A binder to this site on tubulin polymerization-promoting protein family member 2, from Lygus hesperus, faced a mixed chemical problem. The site's helices and loops set aliphatic and aromatic side chains beside charged and polar ones. Covering nonpolar surface is generally favorable, but burying a charge strips it of water, a cost that a suitable partner has to repay.

Target sequence: MPENAVISSDLKALYEELYKVYTRYCQLGNHHTTTHLDSRSWKKLVMESGLLGGTYTRNDIDLTFVRVRTRQSNTINFEQFLQALDEVAHRSHNDINQVIYKVCSFYSSYTCDIPLPYSLCIHRSPL

Starting nanobody (VHH): QVQLVESGGGLVQPGRSLRLSCAASGYYTDYLRKAWYRQAPGKQRELVASISFDGSTDYADSVKGRFTISRDNGKNTVYLQMNSLKPEDTAVYYCNVGSNGYWGQGTQVTVSS

In silico complex, binder last:
């Protein structure tokens, strides 16, 4: 089981890191939730992860949220968040895996003591 | 890991139909956009059709009205119904899951007298 096991393990780890990012941004909007991401926190995530550029612009941020949310809901769950990242990748003509990696790398590459409103981490190597 | 199992390709006469299927498996792939691309010898790979989780579709101009993309979210499967096939549709057809993300091995479609 050499290459398939390695690929499966790497993908699961990537999505687990993405889930951690999602839950932290959920808590920015409502400290009592890890399952409901509001539109302001979605926008903050997009801006801080550096996803704007080229064909994905500031105007697209709110439109993406509305496209994936359940009708009449003000928040999105993790599965809808993933659909939103996929729409970012689609709109920007990019690879969904590179979009996910960018979100995870920016947030989860290093341990950070700084509260989320300031910045995502640029810490030195963790240990 | 992501596994994509394509089926339904083959050799057919012009004017006939084929249905391609792609069963996907892997972490969260059932929530991603799915698409069919094709590549003829000596040509760049081109989008044929895509379908988002909510069912919104896009088609290449050359296949509009003849091809229909659909998905079964309960089975994590995407289909391409190809009607009125022309020799110009001859290509390897690739399943794609996630925007430019995961790719199948390809299935040959040959339309020939």
């Amino acid at each position: 089981m050499p290459e398939n096991a390695v690929i499966s393990s790497d993908l699961k780890a990537l999505y687990e890191e993405l889930y951690k990012v999602y839950t932290r941004y959920c808590q920015l909007g409502n400290h009592h939730t890890t399952t409901h991401l509001d539109s302001r926190s979605w926008k903050k995530l997009v801006m801080e992860s550096g996803l704007l550029g080229g064909t994905y612009t500031r105007n697209d941020i709110d439109l993406t949220f509305v496209r994936v949310r359940t009708r009449q809901s003000n928040t999105i769950n993790f599965e809808q968040f993933l659909q939103a990242l996929d729409e970012v990748a689609h709109r920007s003509h990019n690879d969904i895996n590179q979009v996910i990696y960018k979100v995870c790398s920016f947030y989860s590459s290093y341990t950070c003591d700084i509260p989320l409103p300031y910045s995502l981490c640029i810490h030195r190597s963790p240990l | 890991q992501v596994q994509l199992v394509e089926s339904g390709g083959g050799l057919v006469q012009p004017g006939r139909s084929l249905r391609l299927s792609c069963a996907a498996s892997g972490y969260y792939t059932d929530y991603l956009r799915k698409a069919w691309y094709r590549q003829a010898p000596g040509k760049q790979r081109e989008l044929v059709a895509s379908i988002s989780f909510d069912g919104s579709t896009d088609y290449a101009d050359s296949v509009k009205g003849r091809f229909t993309i659909s998905r079964d979210n309960g089975k994590n499967t995407v289909y391409l119904q190809m009607n009125s096939l022309k020799p110009e549709d001859t290509a390897v057809y690739y399943c794609n899951v996630g925007s430019n993300g995961y790719w199948g091995q390809g299935t040959q479609v040959t339309v020939s007298s």

All structures and binding effects described here were predicted by computation, and none is an experimental finding. Residues are numbered sequentially along each chain, not by an antibody scheme, and belong to the nanobody unless marked as the target's. Each mutant was made from, and compared with, the baseline, meaning the best design up to that point.

## Mutant 1: G98→V, S99→K, N100→K

The CDR3 mutations G98→V, S99→K and N100→K were together predicted to be strongly deleterious. S99 had hydrogen-bonded to target D86 and the backbone of target I96 while resting against target A89 and H90. G98 and N100 had only grazed the surface. The mutant could not be placed reliably, perhaps because larger side chains crowded the loop, though no single mutation could be blamed.

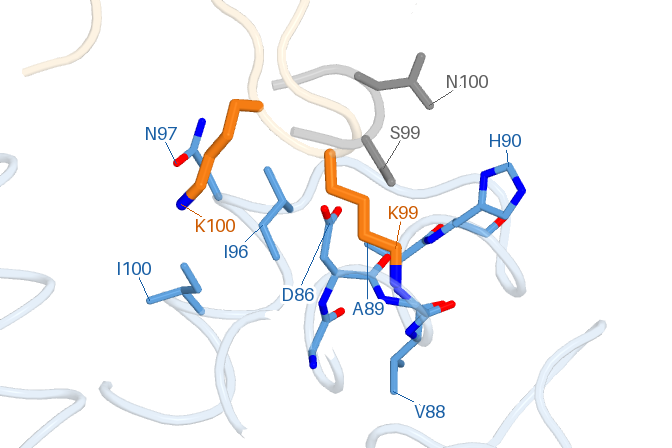
S99→K and N100→K overlaid on the baseline pose near target D86, H90 and I96, with old side chains gray, new ones orange and target residues blue. Each close-up shows one of several predicted models, with close polar atoms joined by dashes; the text follows the consensus of the predictions, so the two can differ.

## Mutant 2: S99→L

S99→L, made alone, ranked far lower than the starting design. Leucine replaced the hydroxyl that had bonded to target D86 with a branched hydrocarbon, and no dependable binding geometry emerged. Either the lost polarity or the added bulk could have been responsible.

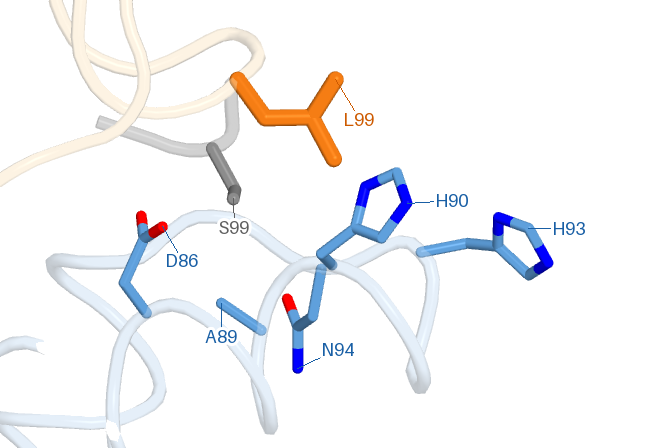
S99→L beside target D86, A89 and H90.

## Mutant 3: S99→Y

The calculation strongly disfavored S99→Y, and the starting design remained the baseline. The complex was again too uncertain to assign contacts. Tyrosine has a hydroxyl, but at the end of a large ring, so it probably could not reproduce serine's close approach to target D86 and A89.

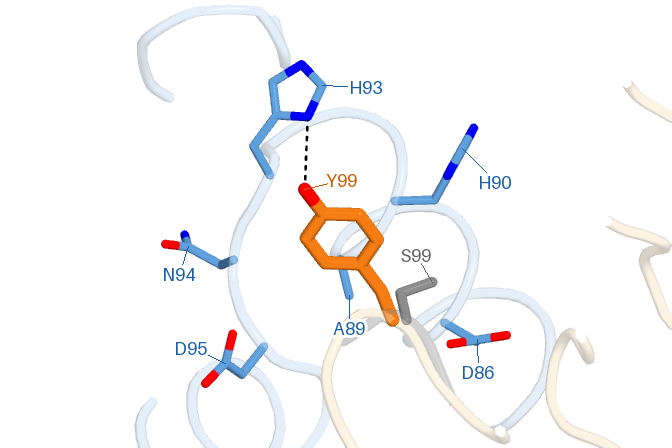
S99→Y with target D86, A89, H90 and D95.

## Mutant 4: Y31→H

Y31→H in CDR1 was predicted to be beneficial and was carried forward. Tyrosine had leaned on target E79, and histidine kept that contact while adding a hydrogen bond to target Q83. In CDR2, S52 gained a hydrogen bond to target R67, and F53 met target R67 and V68. The smaller, polar ring may have helped both directly and by letting the nanobody settle differently.

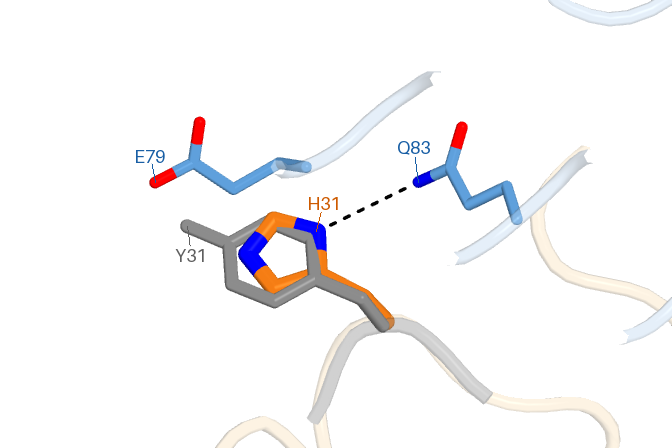
Y31→H next to target E79 and Q83.

## Mutant 5: G101→A

With G101→A in CDR3, predicted affinity was higher, and this mutant became the baseline. Glycine had only skimmed target D95, I96 and N97, whereas alanine sat against target D95. L32 gained contact with target I96, and G98 formed a backbone-to-backbone hydrogen bond with it. In exchange, Y28 left target E79, and S99 lost its backbone-mediated bonds with target D86. The methyl group may have filled a small gap or steadied the loop.

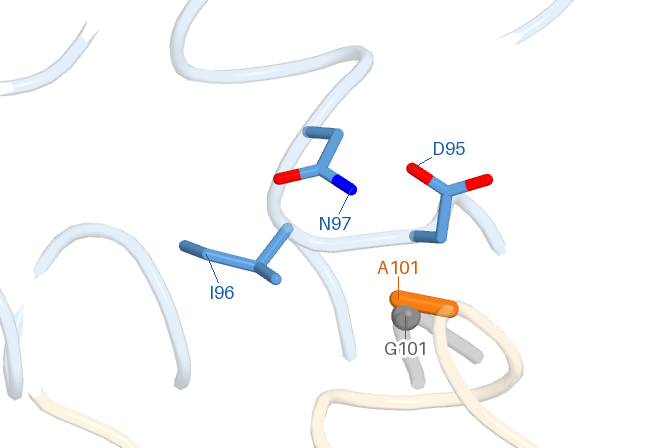
G101→A alongside target D95, I96 and N97.

## Mutant 6: Y28→F

Y28→F in CDR1 ranked lower and was not kept. Both rings lay against target Y15, F78 and L82, so the local contacts did not explain the cost of removing the hydroxyl. Elsewhere, L32 lost target L82 and S99 gained a hydrogen bond to target D86, suggesting a shift in the fit.

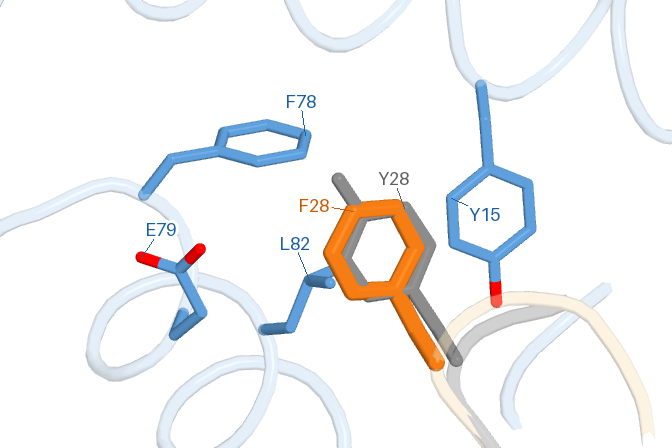
Y28→F among target Y15, F78, E79 and L82.

## Mutant 7: A101→R

A101→R was predicted to be strongly deleterious. Alanine's neighbor, target D95, might have seemed a natural partner for arginine, yet the mutant had no well-defined bound position. A position that accepted a methyl group probably lacked room for a long, charged side chain.

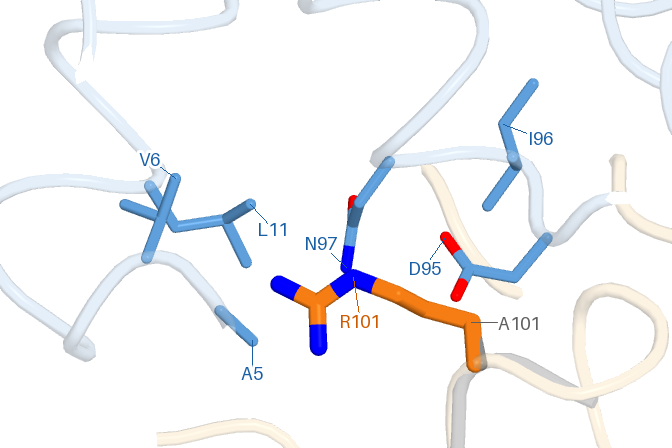
A101→R overlaid on the baseline pose near target V6, L11, D95 and N97.

## Mutant 8: Y28→I

Predicted affinity was far lower with Y28→I. Isoleucine still reached target Y15 and L82 but no longer target F78, and neighboring Y27 lost target K12. Hydrophobicity alone appeared insufficient: a short, branched side chain was a poorer substitute here than the flat ring of phenylalanine had been.

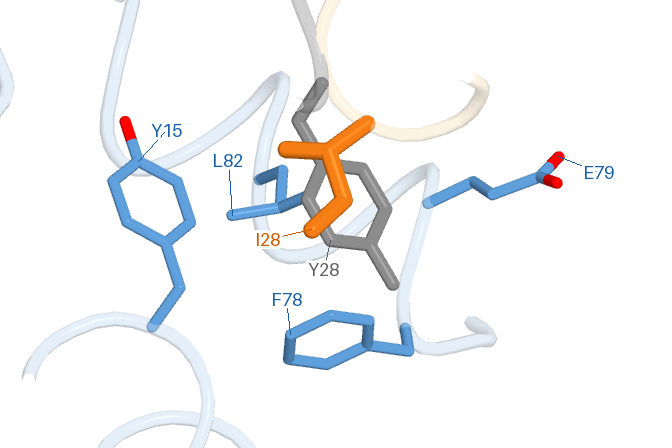
Y28→I with target Y15, F78, E79 and L82.

## Mutant 9: S56→G

S56→G in CDR2 was predicted to be neutral, and the baseline kept its serine. Both residues made only glancing contact with target R67, consistent with a peripheral side chain that contributed little.

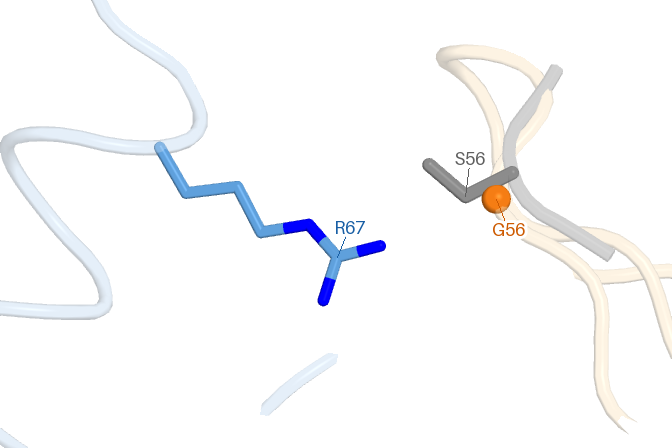
S56→G near target R67.

## Mutant 10: S52→E

S52→E in CDR2 was strongly disfavored by the calculation. Serine had hydrogen-bonded to target R67. Glutamate formed no salt bridge in its place and merely brushed target R67 and H90. L32 also lost target L82 and I96, although S99 gained a bond to target D86. Despite its complementary charge, glutamate was probably too long for this spot.

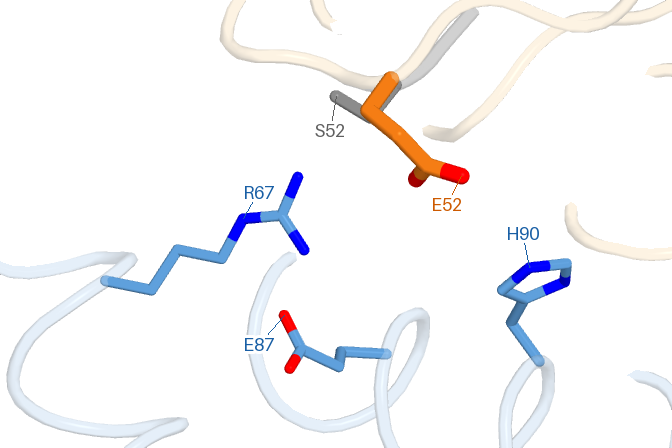
S52→E beside target R67, E87 and H90.

## Mutant 11: A101→I

A101→I ranked far below the baseline. Alanine had fitted against target D95, but with isoleucine no reliable complex was obtained. Since both a charged and a nonpolar large residue had now fared badly here, size was the likeliest shared cause.

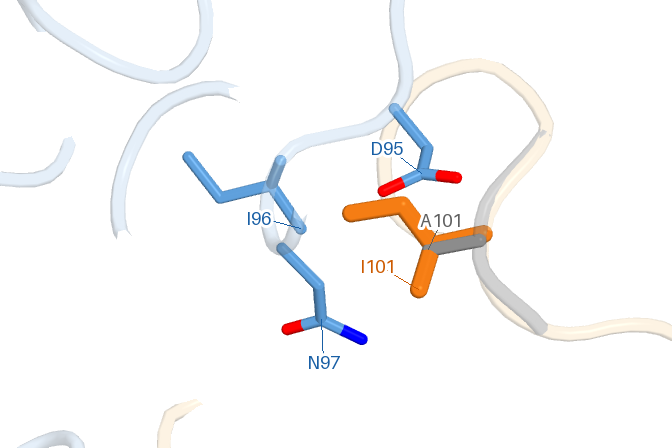
A101→I overlaid on the baseline pose by target D95, I96 and N97.

## Mutant 12: Y28→V, G98→R, Y102→L

Combining Y28→V in CDR1 with G98→R and Y102→L in CDR3 gave much lower predicted affinity. In the baseline, Y28 had covered target Y15, F78 and L82, G98 had paired with the backbone of target I96, and Y102 had hydrogen-bonded to target N97. The mutant's placement was uncertain, and the effect of removing the rings could not be separated from that of enlarging the glycine.

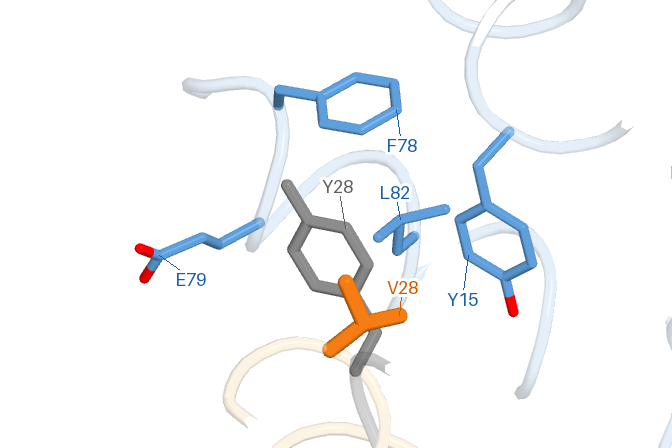
Y28→V with target Y15, F78, E79 and L82.

## Mutant 13: Y102→F

Y102→F was predicted to be deleterious. Without the hydroxyl, the hydrogen bond to target N97 disappeared, and the ring rested on target L11 instead. L32 lost target L82, while S99 gained a bond to target D86. The new contacts apparently did not repay the loss of a polar partner for the target's amide.

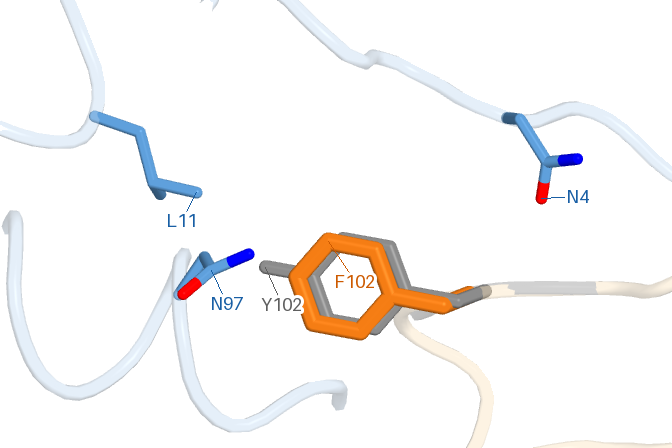
Y102→F near target N4, L11 and N97.

## Mutant 14: R33→Y

The calculation strongly disfavored R33→Y in CDR1. Tyrosine preserved the backbone hydrogen bond to target D86 and the contact with target H90, but gave up the salt bridge to target E87. L32 again lost target L82 as S99 bonded to target D86. The salt bridge seemed to be worth more than relief from the like charge of nearby target R67.

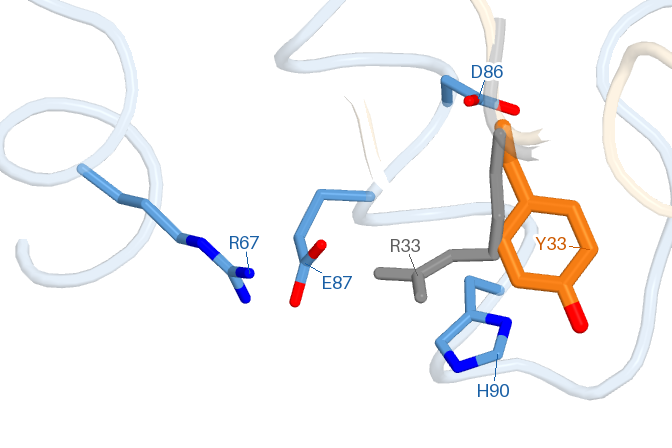
R33→Y among target R67, D86, E87 and H90.

## Mutant 15: Y27→W, Y28→F, H31→Y

Y27→W, Y28→F and the reversion H31→Y, all in CDR1, together ranked higher and were carried forward. Y27 had contacted target L11, K12 and Y15, whereas W27 took over target F78 and L82 from position 28. F28 in turn lay against target I7, L11 and Y15. Y31 lacked histidine's hydrogen bond but touched target E79, L82 and Q83. Elsewhere, the Q1 backbone bonded to target S8, Y102 settled against target L11 and N97, and L32 lost target L82.

Positions 27 and 28 had thus roughly traded partners. Y28→F alone had ranked lower, and histidine had earlier outranked tyrosine at 31, so the gain probably depended on the rearranged loop. It could not be assigned to any one mutation.

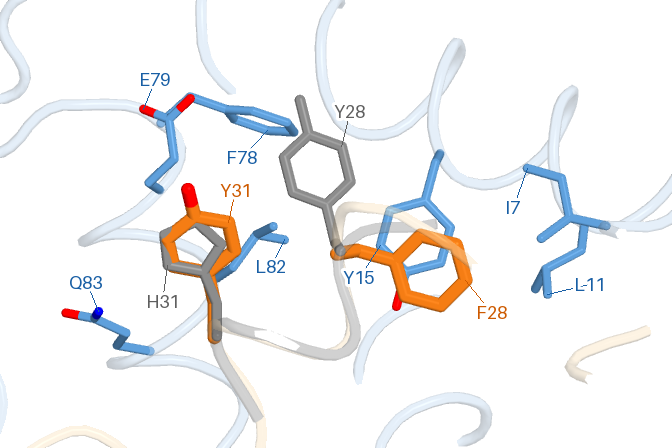
Y28→F and H31→Y with target I7, L11, Y15, E79, L82 and Q83.

## Mutant 16: D54→E

D54→E in CDR2 lowered predicted affinity. Aspartate had formed a salt bridge with target R67, while glutamate only grazed target R67, V68 and Q83. The hydrogen bonds from S52 to target R67 and from Q1 to target S8 also went. With charge unchanged, the extra methylene probably spoiled the geometry around the arginine.

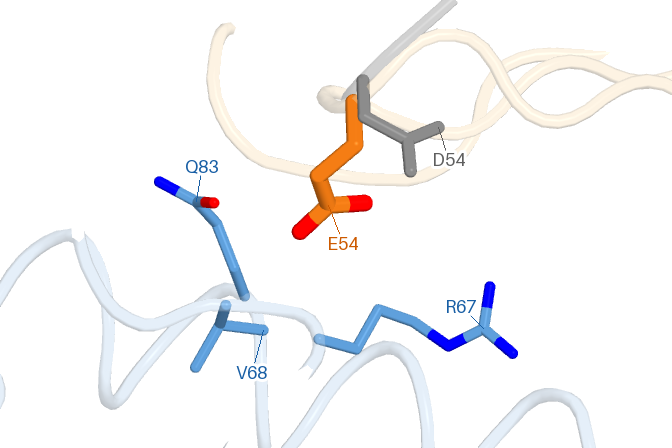
D54→E beside target R67, V68 and Q83.

## Mutant 17: W27→S

W27→S was predicted to be strongly deleterious. The indole had covered target F78 and L82, but serine found no lasting partner. F28 lost target L11, Y31 lost target L82 and L32 lost target I96. New contacts from F53 to target E87 and from S99 to target D86 did not compensate, suggesting that tryptophan had supported nonpolar packing across CDR1.

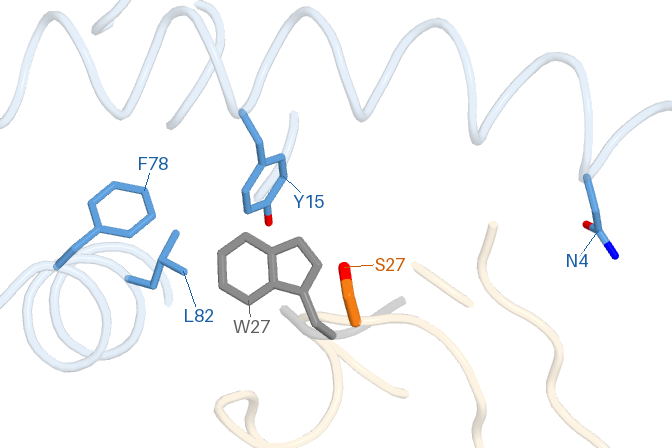
W27→S with target N4, Y15, F78 and L82.

## Mutant 18: F53→Y

F53→Y in CDR2 ranked about level with the baseline and was not adopted. The ring stayed against target V68 and Q83, while its packing with target R67 gave way to a hydrogen bond. S52 lost its own bond to that arginine, so gains and losses may have cancelled.

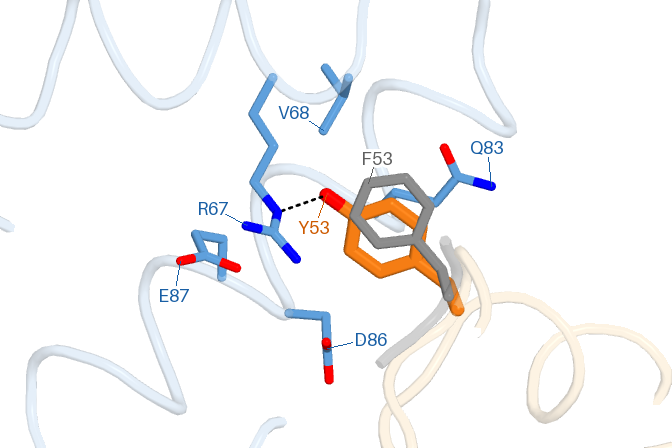
F53→Y near target R67, V68 and Q83.

## The final design and what the predictions favored

Mutant 15 was the best design overall and ranked far higher than the start. It differed from the start by Y27→W, Y28→F and G101→A, position 31 having returned to tyrosine, and its interface was predicted with confidence.

Final sequence: QVQLVESGGGLVQPGRSLRLSCAASGWFTDYLRKAWYRQAPGKQRELVASISFDGSTDYADSVKGRFTISRDNGKNTVYLQMNSLKPEDTAVYYCNVGSNAYWGQGTQVTVSS

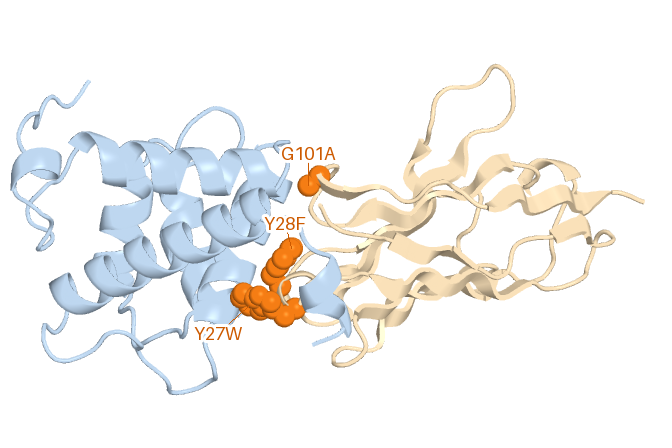
The whole final complex, with the target pale blue, the nanobody pale orange and the side chains that differ from the start as orange spheres.

The predictions favored aromatic CDR1 residues over the target's nonpolar patch: W27 on target F78 and L82, and F28 on target I7, L11 and Y15. Serine at 27 and isoleucine at 28 were strongly disfavored, while the preferred rings at 28 and 31 appeared to depend on their neighbors.

At the polar part of the site, the calculation favored partners of suitable length as well as chemistry: R33 for target E87, the short S52 and D54 for target R67, and the Y102 hydroxyl for target N97. Glutamate at 52 or 54 lowered predicted affinity. Position 53 accepted phenylalanine or tyrosine, and 56 accepted serine or glycine.

In CDR3, the favored design kept small residues close to the target, with G98 bonding to the backbone of target I96, serine at 99 and alanine at 101. Bulky side chains at 99 or 101 were consistently predicted to be worth avoiding, even where a nearby target charge seemed to invite one.